# Variants of a minibinder against a BrnT family toxin

The binder covers a broad surface on a BrnT family toxin from Gammaproteobacteria, taking in several strands, their neighboring loops and the C-terminal helix.

Target sequence: MPISYDENKRLANIEKHGIDFIGSQVIFDNPMITQVDGRVYYGEERLQSYGILGNRVVFMVWTDREKPHIISIRPTDKQETAKFIKAIYG

Starting binder, 69 residues: QPRNISLEEYLRRSRDFFRELGGEGRPDVRFTPRAFPALLSQPLPETFEGLTPEEMEELQRKYPALRRQ

Folding the sequences together gives this model.
């Protein structure tokens, strides 16, 4: 699945969280739980998803344009991870 | 088989998930069609980063689908 992103945000995400947006498209091939952020940015809703990247549960902020547009991805803490697994597999 | 949950059950679990994380009110949960088919058909990861082996063993005991290799 093709994705889009801002290069500066990609580099910032690597620095801050150690996660590259390149390769993150596989999150959309794995279980996800999504809510709307509740704020509208320039006529777009931002989405907040918990999902799986490799062997990590991650939290991703994105917008659903023609391609998914990735804004940030961070690892989840232990409580978030456990609750996500419960929700998907419990 | 955990993979046979209905869309309505999936959405209910998703709302409960966000409430348990400390959200107030009713979460505006969205189903993404890409994610639901993947849940039903994808291999499960064996381990998750950020968990101790003890924590992973506890989850694997609670949710046997996580123990597949």
């Amino acid at each position: 699945m093709p994705i889009s992103y801002d290069e500066n945000k990609r580099l910032a995400n690597i620095e801050k969280h150690g996660i590259d947006f390149i390769g993150s498209q596989v999150i959309f091939d794995n279980p996800m739980i999504t809510q709307v952020d509740g704020r509208v940015y320039y006529g777009e809703e931002r989405l907040q998803s918990y999902g799986i990247l490799g062997n990590r549960v991650v939290f991703m902020v994105w917008t659903d344009r023609e391609k998914p547009h990735i804004i940030s991805i961070r690892p989840t803490d232990k409580q978030e991870t456990a609750k996500f697994i419960k929700a998907i597999y419990g | 088989q955990p993979r046979n949950i209905s869309l309505e059950e999936y959405l209910r679990r998703s709302r409960d998930f966000f409430r348990e994380l400390g959200g107030e009110g009713r979460p505006d949960v969205r189903f993404t069609p890409r994610a639901f088919p993947a849940l039903l058909s994808q291999p499960l990861p064996e381990t998750f980063e950020g968990l101790t082996p003890e924590e992973m063993e506890e989850l694997q005991r609670k949710y046997p689908a996580l123990r597949r290799q």

Every structure and outcome here is a prediction, and none rests on a measurement. Each variant is made from the running best and compared with it. Residues belong to the binder unless marked as the target's.

## T to Y at position 32, L to P at position 44

What do these two loop mutations do to the starting design?

They are expected to help greatly, and both enter the running best. T32 only grazes the target, whereas the larger Y32 lies against target W62 and D64. P44 keeps the leucine's contact with target Y89 and may stiffen its loop. Either mutation could supply the gain.

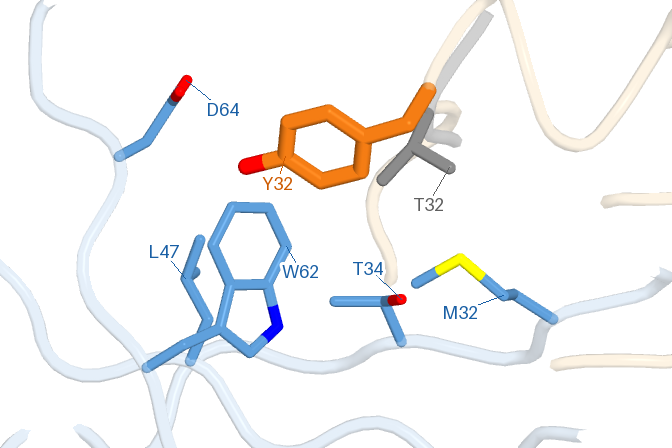
T to Y at position 32, with the old side chain gray, the new one orange and target residues, including W62 and D64, blue. Here and below, any dashes link polar atoms that lie close in one sampled model; the description keeps to bonds found in a majority of the models.

## L to K at position 7, R to D at position 26

Do a lysine in helix 1 and an aspartate in the following loop matter?

The pair is expected to help and is carried forward. Neither position touches the target steadily, before or after, so the effect may be indirect. Elsewhere, R3 gains a hydrogen bond to the backbone of target I88, and P45 meets target N55.

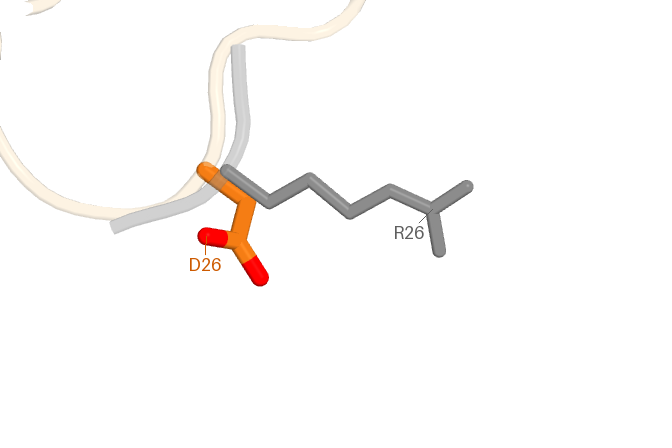
R to D at position 26, with no target residue close enough to draw.

## R to E at position 13, A to S at position 35

What follows from reversing a charge in helix 1 and adding a hydroxyl in helix 2?

This is expected to hurt badly. R13 hydrogen-bonds to the backbone of target A87, I88 and G90, where a helix ends and exposed carbonyls suit a positive donor. E13 cannot make those bonds, a plausible cause, although S35 also changes the interface by bonding to the backbone of target M32.

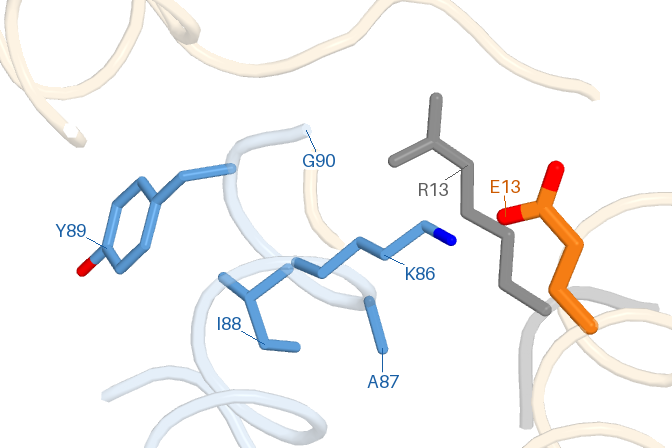
R to E at position 13, near target A87, I88 and G90.

## R to L at position 3, A to S at position 35

How does the same serine fare with a leucine near the N-terminus?

Little change is expected, and the running best stands. L3 trades the hydrogen bond to target I88 for nonpolar contact with target I88 and Y89, while S35 loses the alanine's contact with target M32. The effects may be small or may cancel.

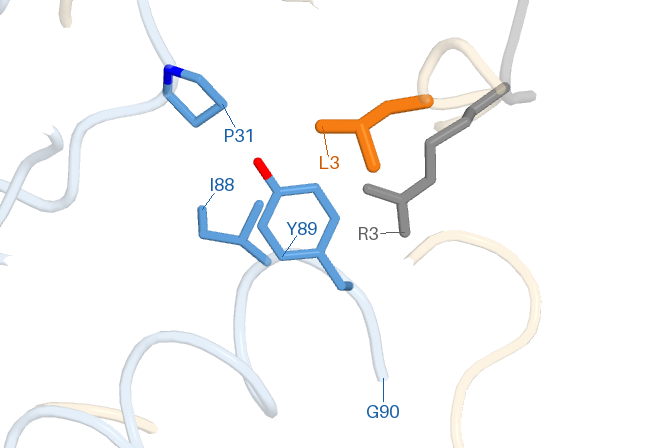
R to L at position 3, near target I88 and Y89.

## F to Y at position 18, E to D at position 55

What about an extra hydroxyl in helix 1 and a shorter acid in helix 3?

Together they are expected to hurt. Y18 still rests on target I33, T34, Q35 and Y50 and adds hydrogen bonds to the target backbone, while D55 keeps the salt bridge to target K78. Burying a hydroxyl may cost more than those bonds repay, but neither mutation is tested alone.

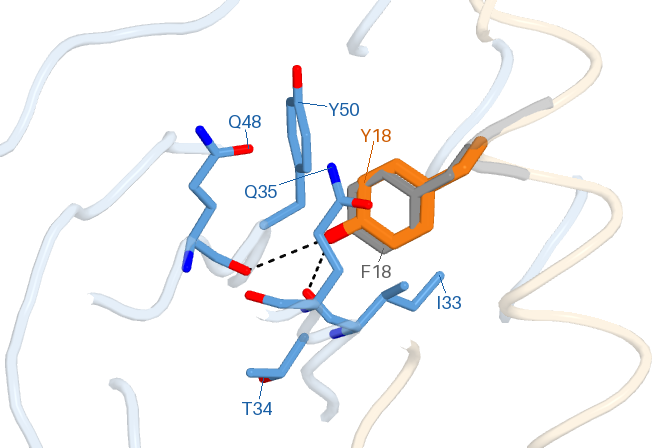
F to Y at position 18, near target I33, Q35, Q48 and Y50.

## T to L at position 47

Does a larger, nonpolar side chain suit this loop position?

Leucine is expected to hurt greatly. T47 only brushes target N55, while L47 reaches target I52, R56 and I85. However, R3 and R13 lose hydrogen bonds to target I88 and G90, respectively, suggesting that making room for leucine shifts the binder elsewhere.

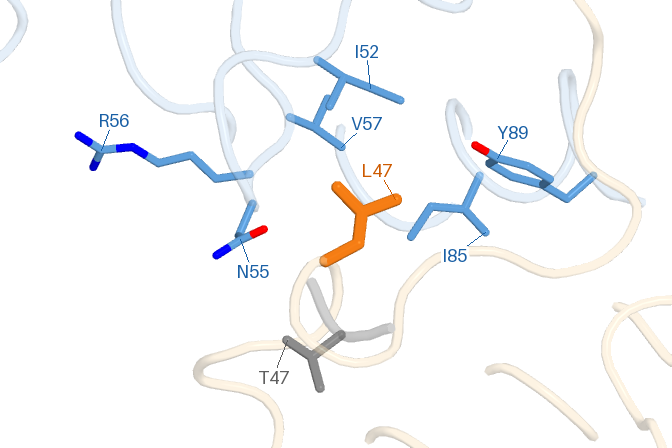
T to L at position 47, near target I52, R56 and I85.

## E to L at position 49

What happens when this loop residue loses its charge?

The mutation is expected to hurt. L49 preserves the backbone hydrogen bond with target N55 and still touches target R56, but cannot form the glutamate's salt bridge to it. A nonpolar side chain probably fits these polar neighbors less well.

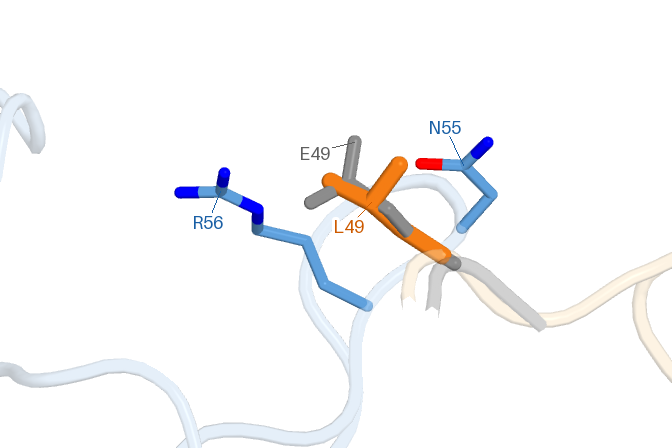
E to L at position 49, near target N55 and R56.

## R to Y at position 30, E to R at position 49

How do a tyrosine in one loop and a reversed charge in another combine?

The expected result is about even, so neither is kept. Salt bridges to target E45 and R56 disappear, and R49 puts a like charge beside the latter, yet both backbone hydrogen bonds survive. Y30 may compensate by adding contact with target T34, Q35 and L47 and a hydrogen bond to target D64.

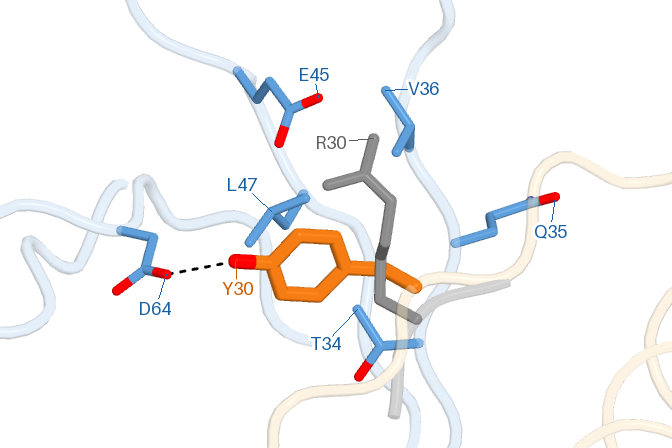
R to Y at position 30, near target T34, E45, L47 and D64.

## E to P at position 49, A to R at position 65

What if proline enters the loop and arginine the tail?

This combination is expected to hurt severely. Lacking an amide hydrogen and a charge, P49 loses the backbone bond with target N55 and the salt bridge to target R56. R65 stays against target Y89 and adds a hydrogen bond to the backbone of target G90.

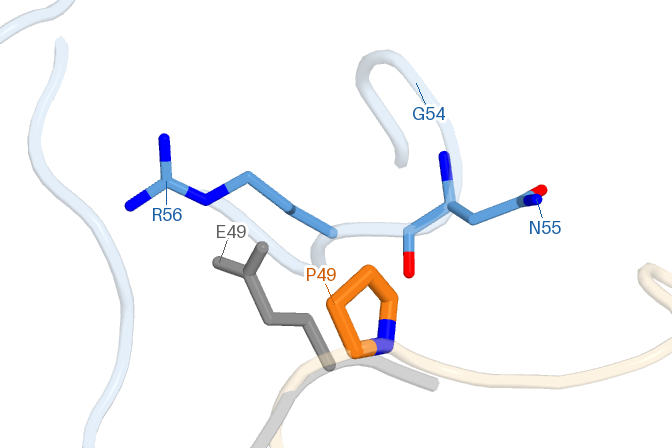
E to P at position 49, near target G54, N55 and R56.

## E to P at position 49

How does the proline do alone?

It is expected to hurt, though less than the pair. The same two bonds to target N55 and R56 vanish, which probably explains the cost. The milder result suggests that R65 adds harm alongside proline, despite its extra hydrogen bond.

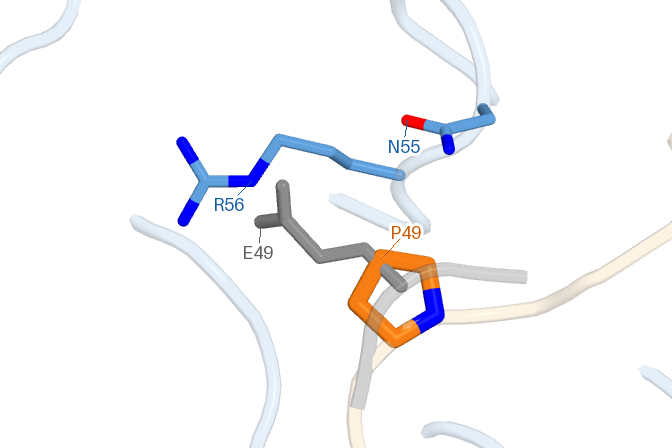
E to P at position 49, near target N55 and R56.

## F to M at position 17, R to W at position 34

What comes of removing a ring from helix 1 and adding one to helix 2?

No real difference is expected, and neither is adopted. Flexible M17 reaches all the phenylalanine's partners: target I33, Y50, K83, F84 and A87. W34 gives up a salt bridge to target D29 but gains contact with target F28, perhaps a fair exchange.

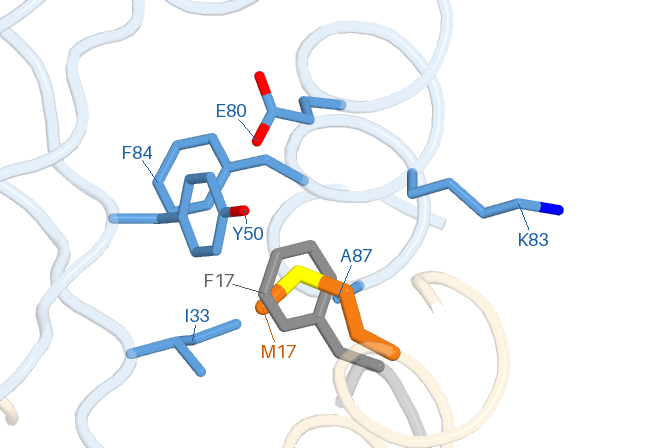
F to M at position 17, near target I33, Y50 and F84.

## L to F at position 59

Does an aromatic ring in helix 3 change anything?

It is expected to be neutral, so leucine stays. F59 touches target A82 as well as the leucine's partner, target I85. Contacts around helix 2 are both gained and lost, with no clear net benefit.

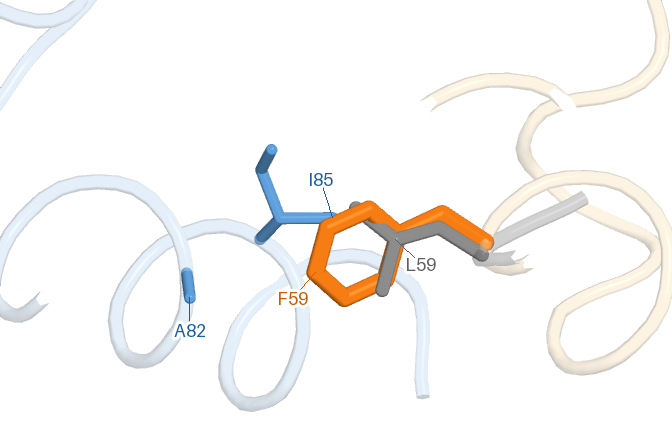
L to F at position 59, near target A82 and I85.

## E to Y at position 20

How does tyrosine compare with glutamate in helix 1?

The swap is expected to hurt. Y20 still leans on target K83 but loses the salt bridge to target K86. With two lysines nearby, this patch probably favors an acid.

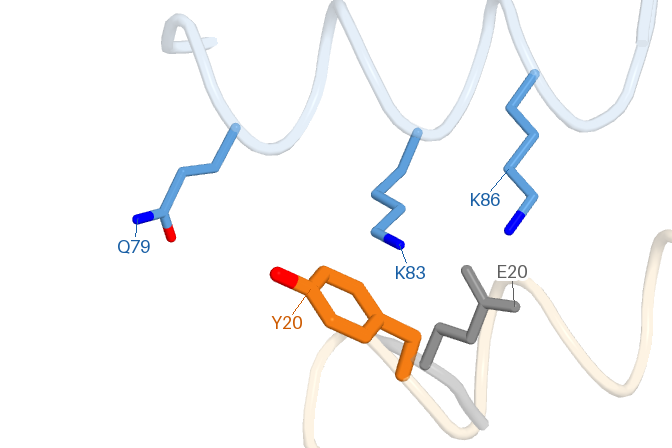
E to Y at position 20, near target K83 and K86.

## R to I at position 34, P to V at position 44

What do branched nonpolar residues bring to helix 2 and the next loop?

They are expected to hurt. Like W34 earlier, I34 exchanges the salt bridge to target D29 for contact with target F28, so that loss alone is an unlikely explanation. V44 still meets target Y89. The smaller size of isoleucine or a looser loop could be responsible.

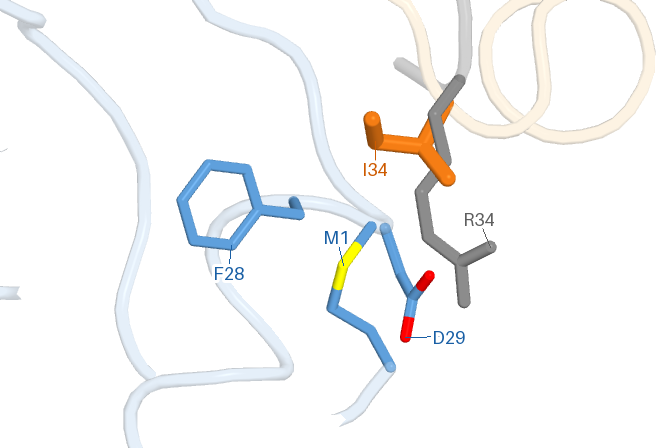
R to I at position 34, near target M1, F28 and D29.

## F to W at position 17, A to T at position 35

How does the design respond to more bulk in helices 1 and 2?

The added bulk is expected to hurt greatly. W17 keeps the phenylalanine's partners and bonds to the backbone of target K83, while T35 reaches target W62 as well as M32. R3 and R13 each lose a hydrogen bond near the target's C-terminus, possibly because the larger residues displace the binder.

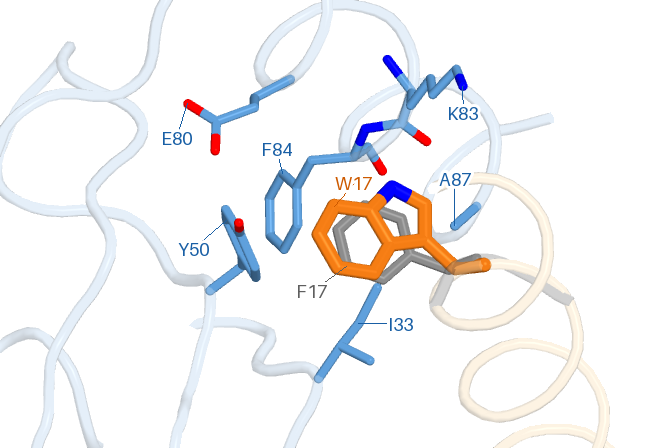
F to W at position 17, near target I33, Y50 and K83.

## F to V at position 17, F to Y at position 48

What if phenylalanines in helix 1 and a loop are both replaced?

Replacing them is expected to hurt badly. Short V17 retains target I33 and K83 but loses target Y50, F84 and A87, probably leaving the pocket underfilled. Y48 keeps target V57 and I85, though its hydroxyl may be unwelcome on that nonpolar patch.

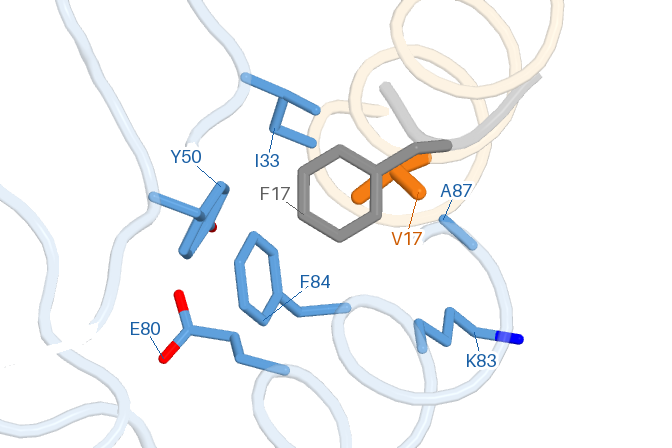
F to V at position 17, near target I33, Y50 and F84.

## L to R at position 39, F to M at position 48

How do arginine in helix 2 and methionine in the next loop fare?

These mutations are expected to hurt a great deal. R39 loses the leucine's contact with target I88 and finds no steady partner. M48 keeps target V57 but leaves target I85 for N55 and R56. Both thus give up nonpolar contact with the target's last helix, a likely source of the loss.

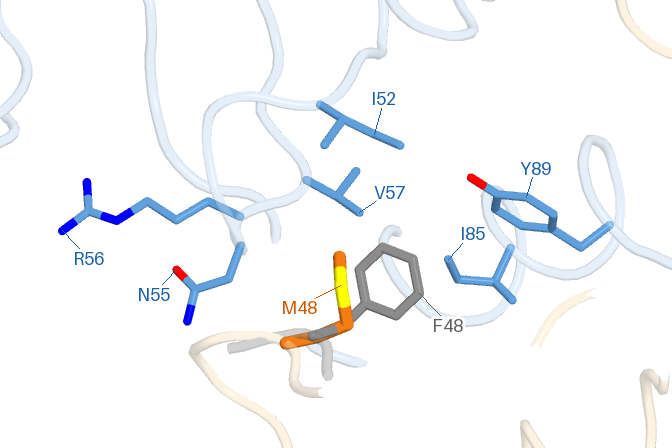
F to M at position 48, near target R56, V57 and I85.

## D to I at position 28, Y to D at position 32

What happens when this loop loses one acid and gains another?

The variant is expected to match the running best and does not replace it. I28 retains the backbone hydrogen bond with target V36, which needs no particular side-chain chemistry. D32 touches target M32 instead of W62, so the tyrosine appears dispensable in this pairing.

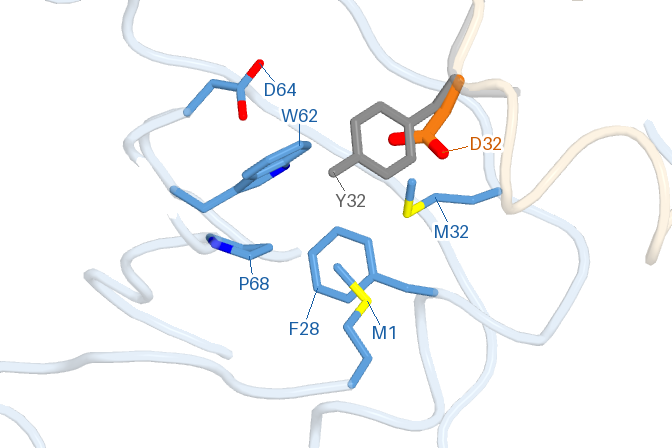
Y to D at position 32, near target M32 and W62.

## P to E at position 37

What does glutamate do in place of proline in helix 2?

It is expected to help, and it joins the running best. Neither residue has a lasting target contact, but removing proline may let the helix settle differently. Q42 gains a hydrogen bond to the backbone of target D29, T47 bonds to target N55, and F48 reaches target Y89.

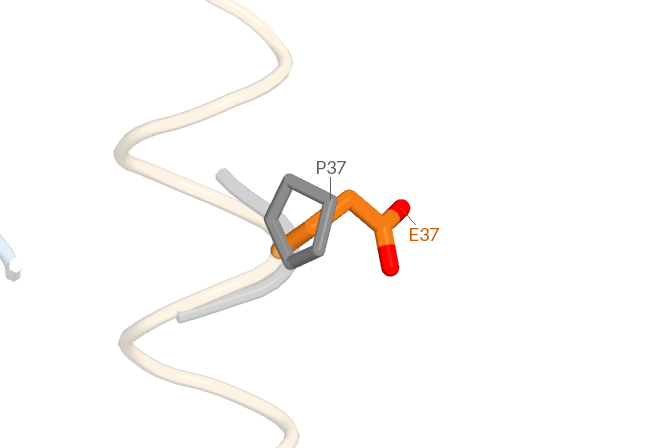
P to E at position 37, with no target residue close enough to draw.

## The overall best design

The best design carries K7, D26, Y32, E37 and P44, which together are expected to help greatly relative to the start.

Final sequence: QPRNISKEEYLRRSRDFFRELGGEGDPDVRFYPRAFEALLSQPPPETFEGLTPEEMEELQRKYPALRRQ

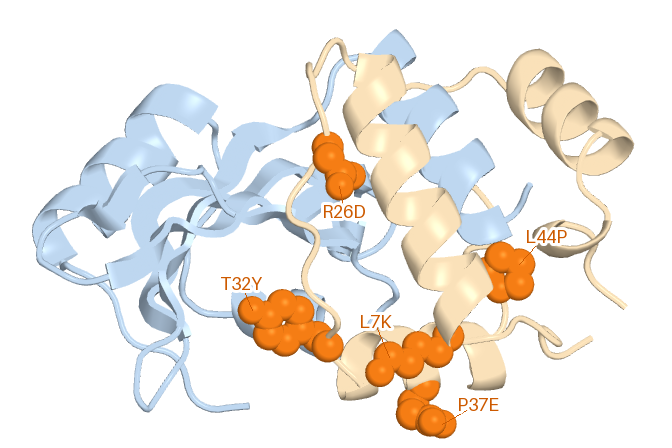
The final complex, with the target pale blue, the binder pale orange and side chains that differ from the start as orange spheres.

## What does this target want from a binder?

The predictions favor a nonpolar core, with F17, F18 and L21 covering the region around target I33 and Y50, and F48, L59, Y63 and L66 gathered around target I85. Position 17 seems to need a close fit: the methionine variant holds level, while those with valine or tryptophan fall far behind, though each includes a second mutation.

Around that core, they favor a hydrogen-bond donor such as R13 at the end of the target's last helix, and acids at positions 20, 49 and 55 facing target K86, R56 and K78. Backbone hydrogen bonds join positions 28, 30 and 49 to target V36, T34 and N55. Positions without direct contact also count, as glutamate at 37 shows.

The predictions argue against leucine at 47, leucine or proline at 49 and tyrosine at 20. Paired mutations also cast doubt on glutamate at 13, tyrosine at 18, arginine at 39 and replacing F48. Extra contacts alone are a poor guide, since several variants that add them lose bonds elsewhere and are expected to hurt.